A binder for this site on ribosome-binding factor A has to deal with mixed chemistry: exposed hydrophobic side chains lie beside polar loop backbone and charged residues, and covering one group risks burying its neighbor without a partner.

Target sequence: MNVRANRVSEQMKKELGDILNRKIKDPRLGFVTVTGVDVTGDLQEAKVFISILGTDKEKENTLLALEKAHGFIRSEIGRRIRLRKVPEMSFEIDNSIAYGNRIDELLRDLNNDQ

The starting design was a 74-residue minibinder that met the site with two helices: SYAEYQRLKEQVSAKVAEFRRLTNEIERLEERKDASGDGDLRRRLAERIDELSDQAFEVKKETLDLVDQIKALQ

Structure prediction before any mutation:
């Protein structure tokens, strides 16, 4: 059990949610939900799990925009969380849960309406 | 209430459509800018792209605020 890694994971989840949706102006970055963050016990790496609203193309564009914004995201995390070194982040799409009976399900319904 | 939920859902749908309209237009202008060797045209296109990008960002924030309101109903 690593209390510090768990605390950093929860802090990163909160801050990444704000950063990704409200601080990045790149129009290719769509609507993103951070569903989880797993930080390694040595605090060197973080897996960031995300759910993305949109078509397959929009999801791909969002992942590319996140990669391009990596430096900005790292800088924002470093300002918001007291860490000696910001963990190296990788983004993965979360296919493991039915997240959408709240946000994702609502937005999927809206995307399918014609 | 159900009526409020439906009203917010319609607003989110309209905002998502507007966001897509703006991002599609930005893509078209980027292609036109990349194809142009005319310095004045490129500058005007870059200014328009920046303006539309700001609009898209505002629409995105408005959409997320509406989604927050929907979440508060639940």
């Amino acid at each position: 059990m690593n209390v510090r890694a768990n605390r950093v994971s929860e802090q990163m989840k909160k801050e990444l949610g704000d950063i990704l949706n409200r601080k990045i102006k790149d129009p290719r970055l769509g609507f993103v939900t951070v569903t989880g963050v797993d930080v390694t016990g040595d605090l060197q790496e973080a897996k960031v799990f995300i759910s993305i609203l949109g078509t397959d193309k929009e999801k791909e564009n969002t992942l590319l925009a996140l990669e391009k914004a990596h430096g900005f995201i790292r800088s924002e995390i470093g300002r918001r969380i007291r860490l000696r070194k910001v963990p190296e982040m990788s983004f993965e799409i979360d296919n493991s849960i039915a997240y959408g009976n709240r946000i994702d399900e609502l937005l999927r319904d809206l995307n399918n309406d014609q | 209430s159900y009526a409020e939920y439906q009203r917010l859902k319609e607003q989110v749908s309209a905002k998502v459509a507007e966001f897509r309209r703006l991002t599609n237009e930005i893509e078209r202008l980027e292609e036109r800018k990349d194809a142009s060797g005319d310095g004045d045209l490129r500058r005007r296109l870059a200014e328009r792209i920046d303006e539309l990008s700001d609009q898209a960002f505002e629409v995105k924030k408005e959409t997320l605020d509406l989604v927050d309101q929907i979440k508060a109903l639940q």

Nothing was measured in a lab; the structures and the verdict on each variant were both computed. Each variant was made from, and compared with, the best design so far, called the reference.

## Variant 1: T23Y and K60L

Binder T23, on helix 1, rested against target P27. K60, on helix 2, hydrogen-bonded to the target backbone at L29 and G30 and lay against F31. The pair scored far below the reference, and no reliable binding mode emerged. Either replacement could have been responsible.

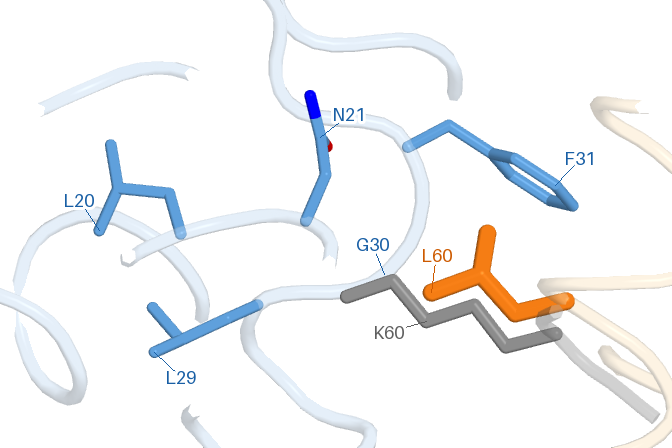
K60L, with the old side chain gray, the new one orange, and target residues including L29, G30 and F31 blue. Each close-up shows one of several predicted models, with close polar atoms joined by dashes; the text follows the consensus of the predictions, so the two can differ.

## Variant 2: F19E and V67Y

F19 on helix 1 touched target F31, and V67 on helix 2 touched target I103. Predicted binding was greatly reduced, and the binder's placement became uncertain. A carboxylate beside F31 or a bulky ring replacing valine could each explain that.

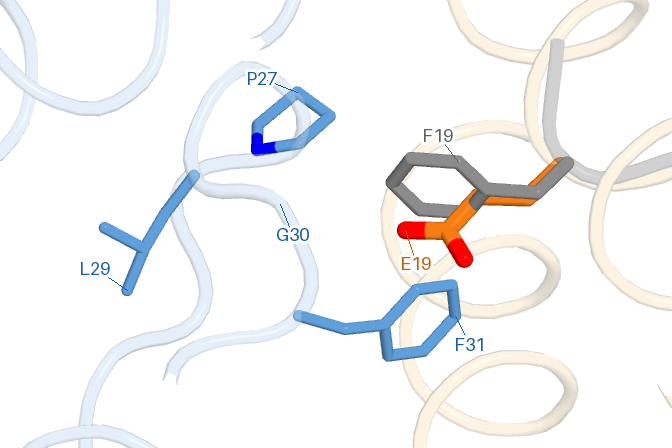
F19E beside target P27, G30 and F31.

## Variant 3: K60Y

Tyrosine replaced the lysine that bonded to the target's L29 and G30 backbone. This alone was predicted to be very damaging, leaving no dependable model of the complex. Lysine's flexible ammonium tip can reach several carbonyls, which a rigid phenol probably could not.

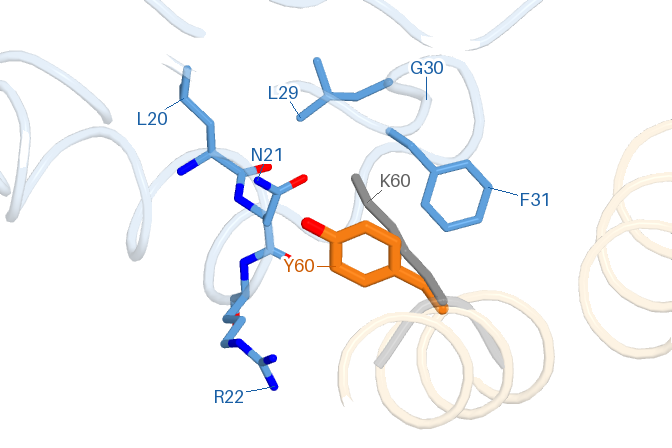
K60Y laid onto the reference pose, near target L29, G30 and F31.

## Variant 4: K60L

The same loop-binding lysine became leucine, this time with T23 intact. The variant came out far behind in the prediction and could not be placed reliably. K60L was thus sufficient to explain variant 1, likely because leucine's side chain offers the backbone no hydrogen bonds.

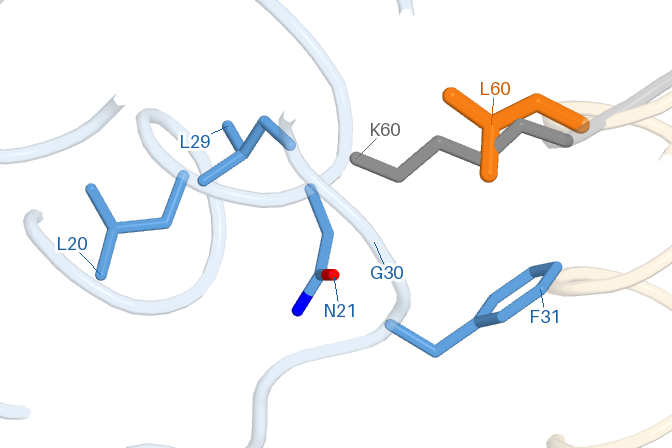
K60L overlaid on the reference pose, with target L29, G30 and F31.

## Variant 5: L64I

L64 on helix 2, which lay against target N21 and F31, became isoleucine. Predicted binding was essentially unchanged. I64 kept N21 but lost F31, while elsewhere hydrophobic contacts to target L106 and L110 thinned and binder D54 gained a salt bridge to target K25. Gains and losses may have cancelled, and leucine stayed.

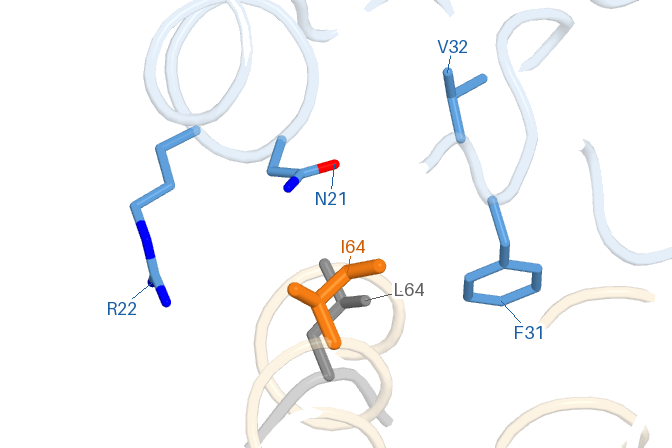
L64I next to target N21 and F31.

## Variant 6: V16Q and F57D

V16 on helix 1 touched target F31, while F57 on helix 2 spread across target R22 through K25. Together the replacements were predicted to be severely harmful, with no trustworthy pose. Both made hydrophobic contact residues polar, so the blame could not be divided.

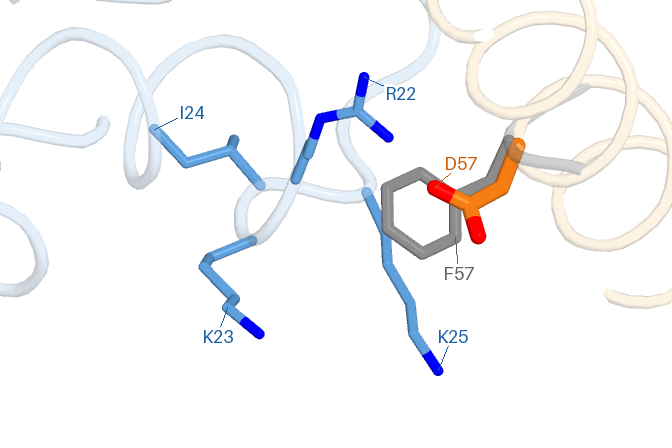
F57D laid onto the reference pose, along target R22 through K25.

## Variant 7: F57I and L64K

Here the ring covering target R22 through K25 became isoleucine, and the leucine against target N21 and F31 became lysine. This scored far below the reference. The binder shifted, leaving I57 on target K25 alone and K64 against target R22. Lost ring surface and adjacent positive charges were both plausible causes.

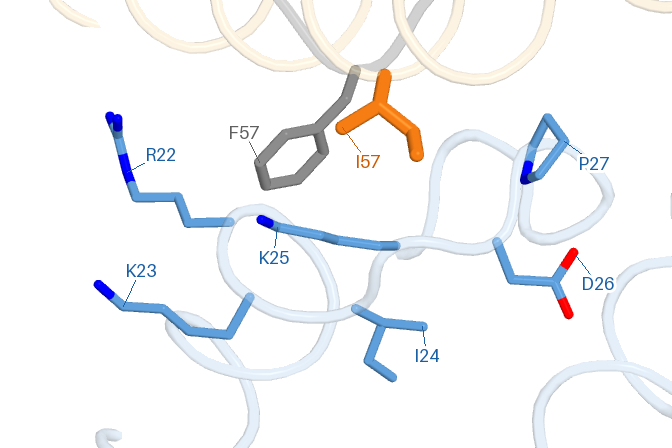
F57I with target R22 through P27.

## Variant 8: S53T and V67A

On helix 2, S53 only grazed target K25 and P27, and V67 contacted target I103. Predicted binding improved, and this became the reference. T53 settled against K25 and P27, whereas A67 just brushed target L107, L110 and N111. Binder D54 also paired with target K25. Threonine's extra methyl may have filled a gap, but neither replacement was tested alone.

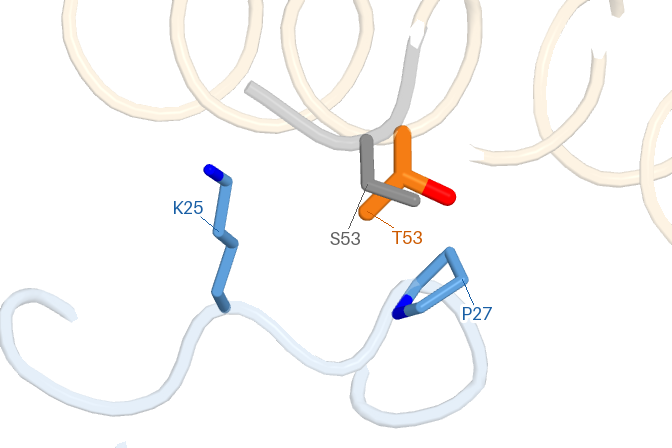
S53T beside target K25 and P27.

## Variant 9: D68E

D68 on helix 2, salt-bridged to target R22, was lengthened to glutamate. The replacement was predicted to be tolerated, with no gain, and was not kept. E68 hardly touched R22, suggesting that this particular bridge was dispensable.

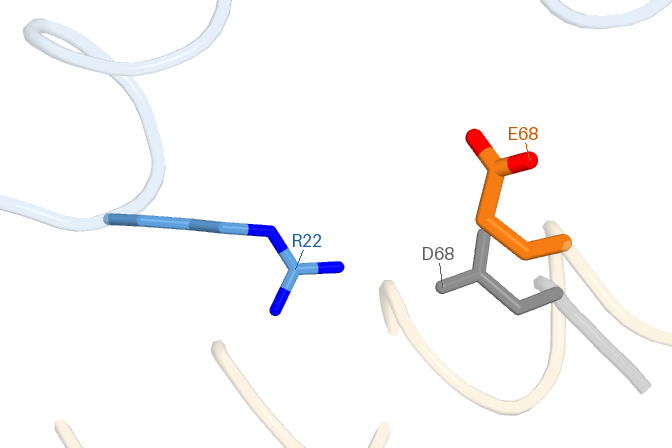
D68E and target R22.

## Variant 10: K9H and S13W

In the current reference, K9 on helix 1 formed a salt bridge with target D104, and nearby S13 skimmed target I103. The variant scored about level and was set aside. H9 met target L106 and L110, and W13 met L110 and N111. The contacts did not explain why this extra packing brought nothing.

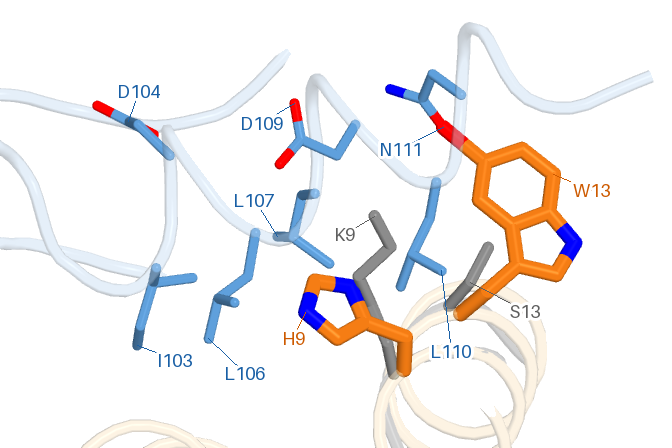
K9H and S13W near target D104, L106, L110 and N111.

## Variant 11: R20H and D65W

Both original residues made salt bridges, R20 on helix 1 with target E58 and D65 on helix 2 with target R22. Predicted binding was reduced. H20 still touched E58 without the bridge, and W65 found no consistent partner. Losing one or both charge pairs was the likely cost.

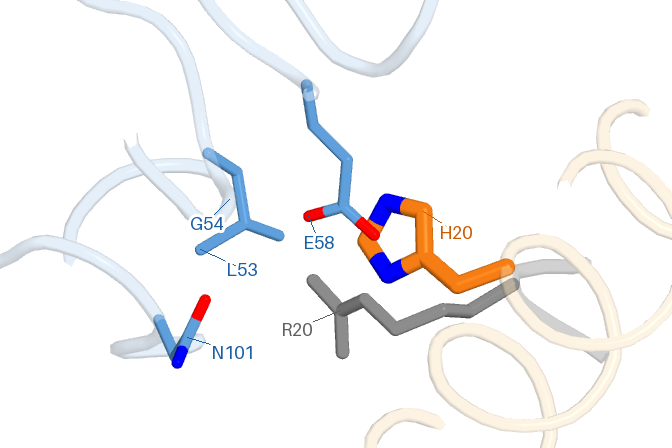
R20H near target L53, G54 and E58.

## Variant 12: F57D and L64D

Aspartates replaced F57, then against target R22, I24 and K25, and L64, against target N21, R22 and L110. The prediction put this far behind, without a credible complex. Despite the basic target residues nearby, this stretch seemed to need packing more than complementary charge.

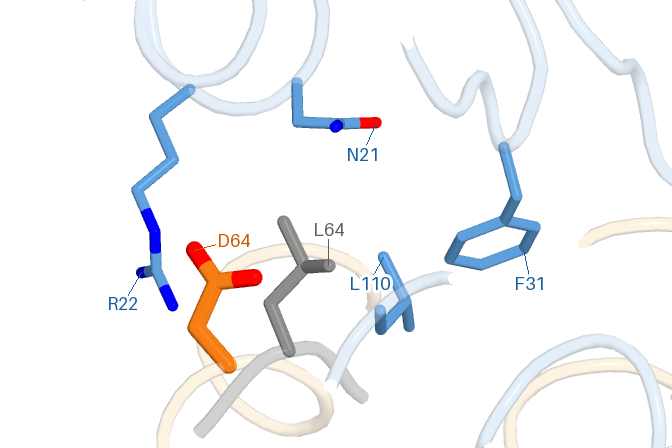
L64D overlaid on the reference pose, with target N21, R22, F31 and L110.

## Variant 13: K60L

Leucine was tried in the updated reference, where K60 still bonded to the target's L29 and G30 backbone and touched N21 and F31. It was again predicted to be highly damaging, and the pose was unresolved. S53T and V67A apparently could not compensate for those hydrogen bonds.

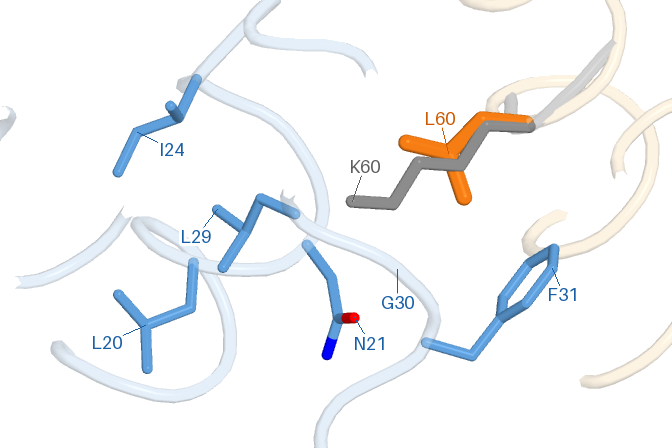
K60L laid onto the reference pose, among target N21, L29, G30 and F31.

## Variant 14: R20N

Asparagine replaced the arginine paired with target E58. This was predicted to be harmless but no better, so arginine stayed. N20 scarcely reached E58, so that bridge appeared expendable. This cast suspicion on D65W in variant 11, although histidine need not behave like asparagine.

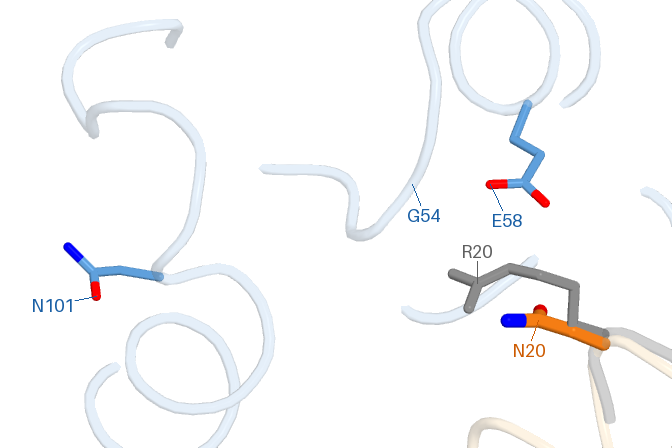
R20N with target G54, E58 and N101.

## Variant 15: A67G

A67, in only glancing contact with target L107, L110 and N111, lost its methyl group. Predicted binding stayed about the same, and alanine was retained. G67 only brushed target I103, suggesting that the methyl had contributed little.

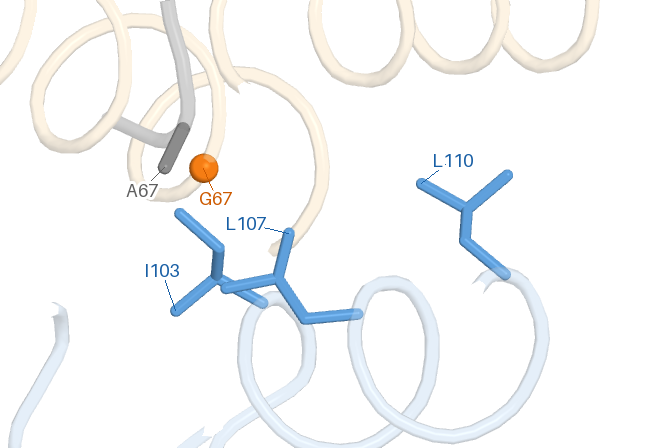
A67G facing target I103, L107 and L110.

## Variant 16: K71E

K71, near the end of helix 2, leaned on target N111 before its charge was reversed. The variant came out ahead in the prediction and became the reference. E71 formed a salt bridge with target R102, as did binder D68, while binder K9 paired with target D109. An acidic patch probably suited R102, which lysine would tend to repel.

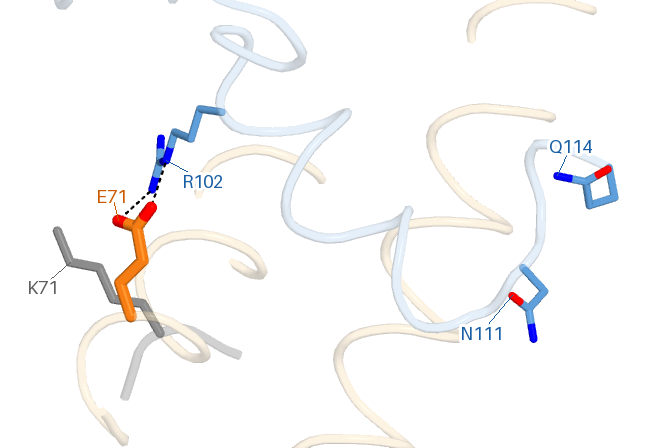
K71E with target R102, N111 and Q114.

## Variant 17: T23W

Tryptophan replaced the small threonine resting on target P27. It scored below the reference. W23 kept P27 and added target R28, so the contacts alone did not explain the drop; the indole may have been awkward to fit beside this loop.

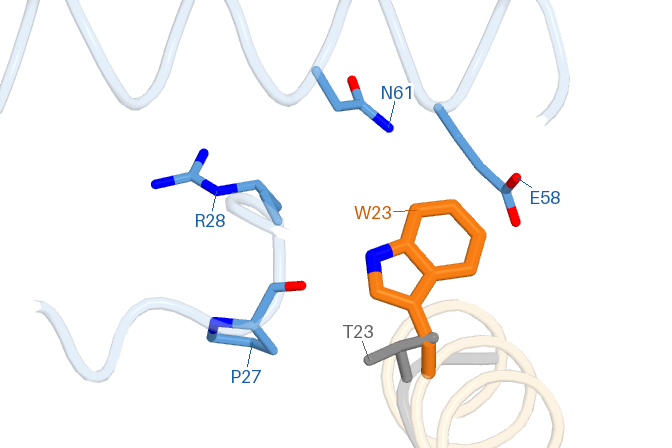
T23W beside target P27 and R28.

## Variant 18: L64Y

L64, now touching target N21, R22 and F31, became tyrosine. The replacement was predicted to be advantageous and was kept. Y64 nestled against target N21, F31 and I103 and hydrogen-bonded to N21 and the V32 backbone. It probably suited this mixed surface by combining packing with polar bonds that leucine and isoleucine side chains cannot make.

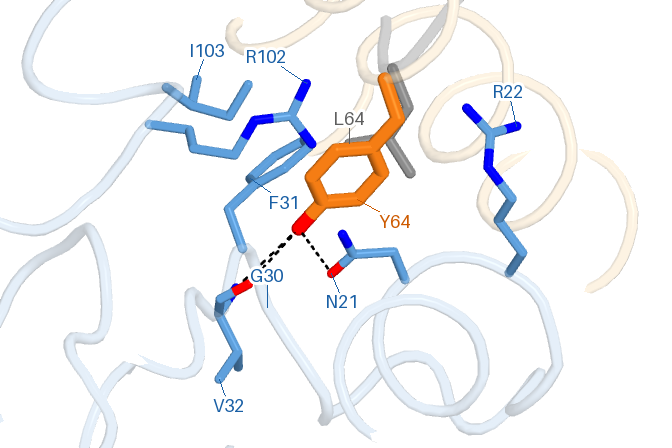
L64Y among target N21, F31, V32 and I103.

## The final design and what the predictions favored

Variant 18 was the best overall. It carried S53T, L64Y, V67A and K71E, and scored far above the start, with a confidently modelled interface.

Final sequence: SYAEYQRLKEQVSAKVAEFRRLTNEIERLEERKDASGDGDLRRRLAERIDELTDQAFEVKKETYDLADQIEALQ

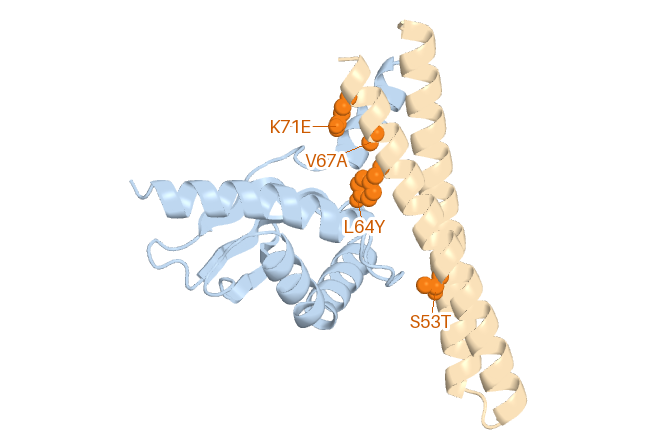
The final complex, with the target pale blue, the binder pale orange and side chains that differ from the start as orange spheres.

The predictions favored lysine at binder position 60, bonding to the target's L29 and G30 backbone, and tyrosine at 64, supplying both a ring and a hydroxyl. Around them, binder V16 and F19 covered target F31, and binder F57 lay along target R22 through K25. Keeping these three hydrophobic looked prudent, though they were changed only in double replacements.

Toward the edges, the favored design offered acids to the target's arginines: binder D65 and D68 for R22, and D68 and E71 for R102, with the clearest evidence for E71. Threonine at binder position 53 and alanine at 67 helped as a pair, while positions 9, 13 and 20 allowed some variation.

The models argued against leucine or tyrosine at binder position 60, tryptophan at 23 and, less certainly, charges at 19, 57 or 64. Extra bulk alone brought no predicted gain; this target favored side chains that preserved the packing while giving its backbone and charged groups suitable partners.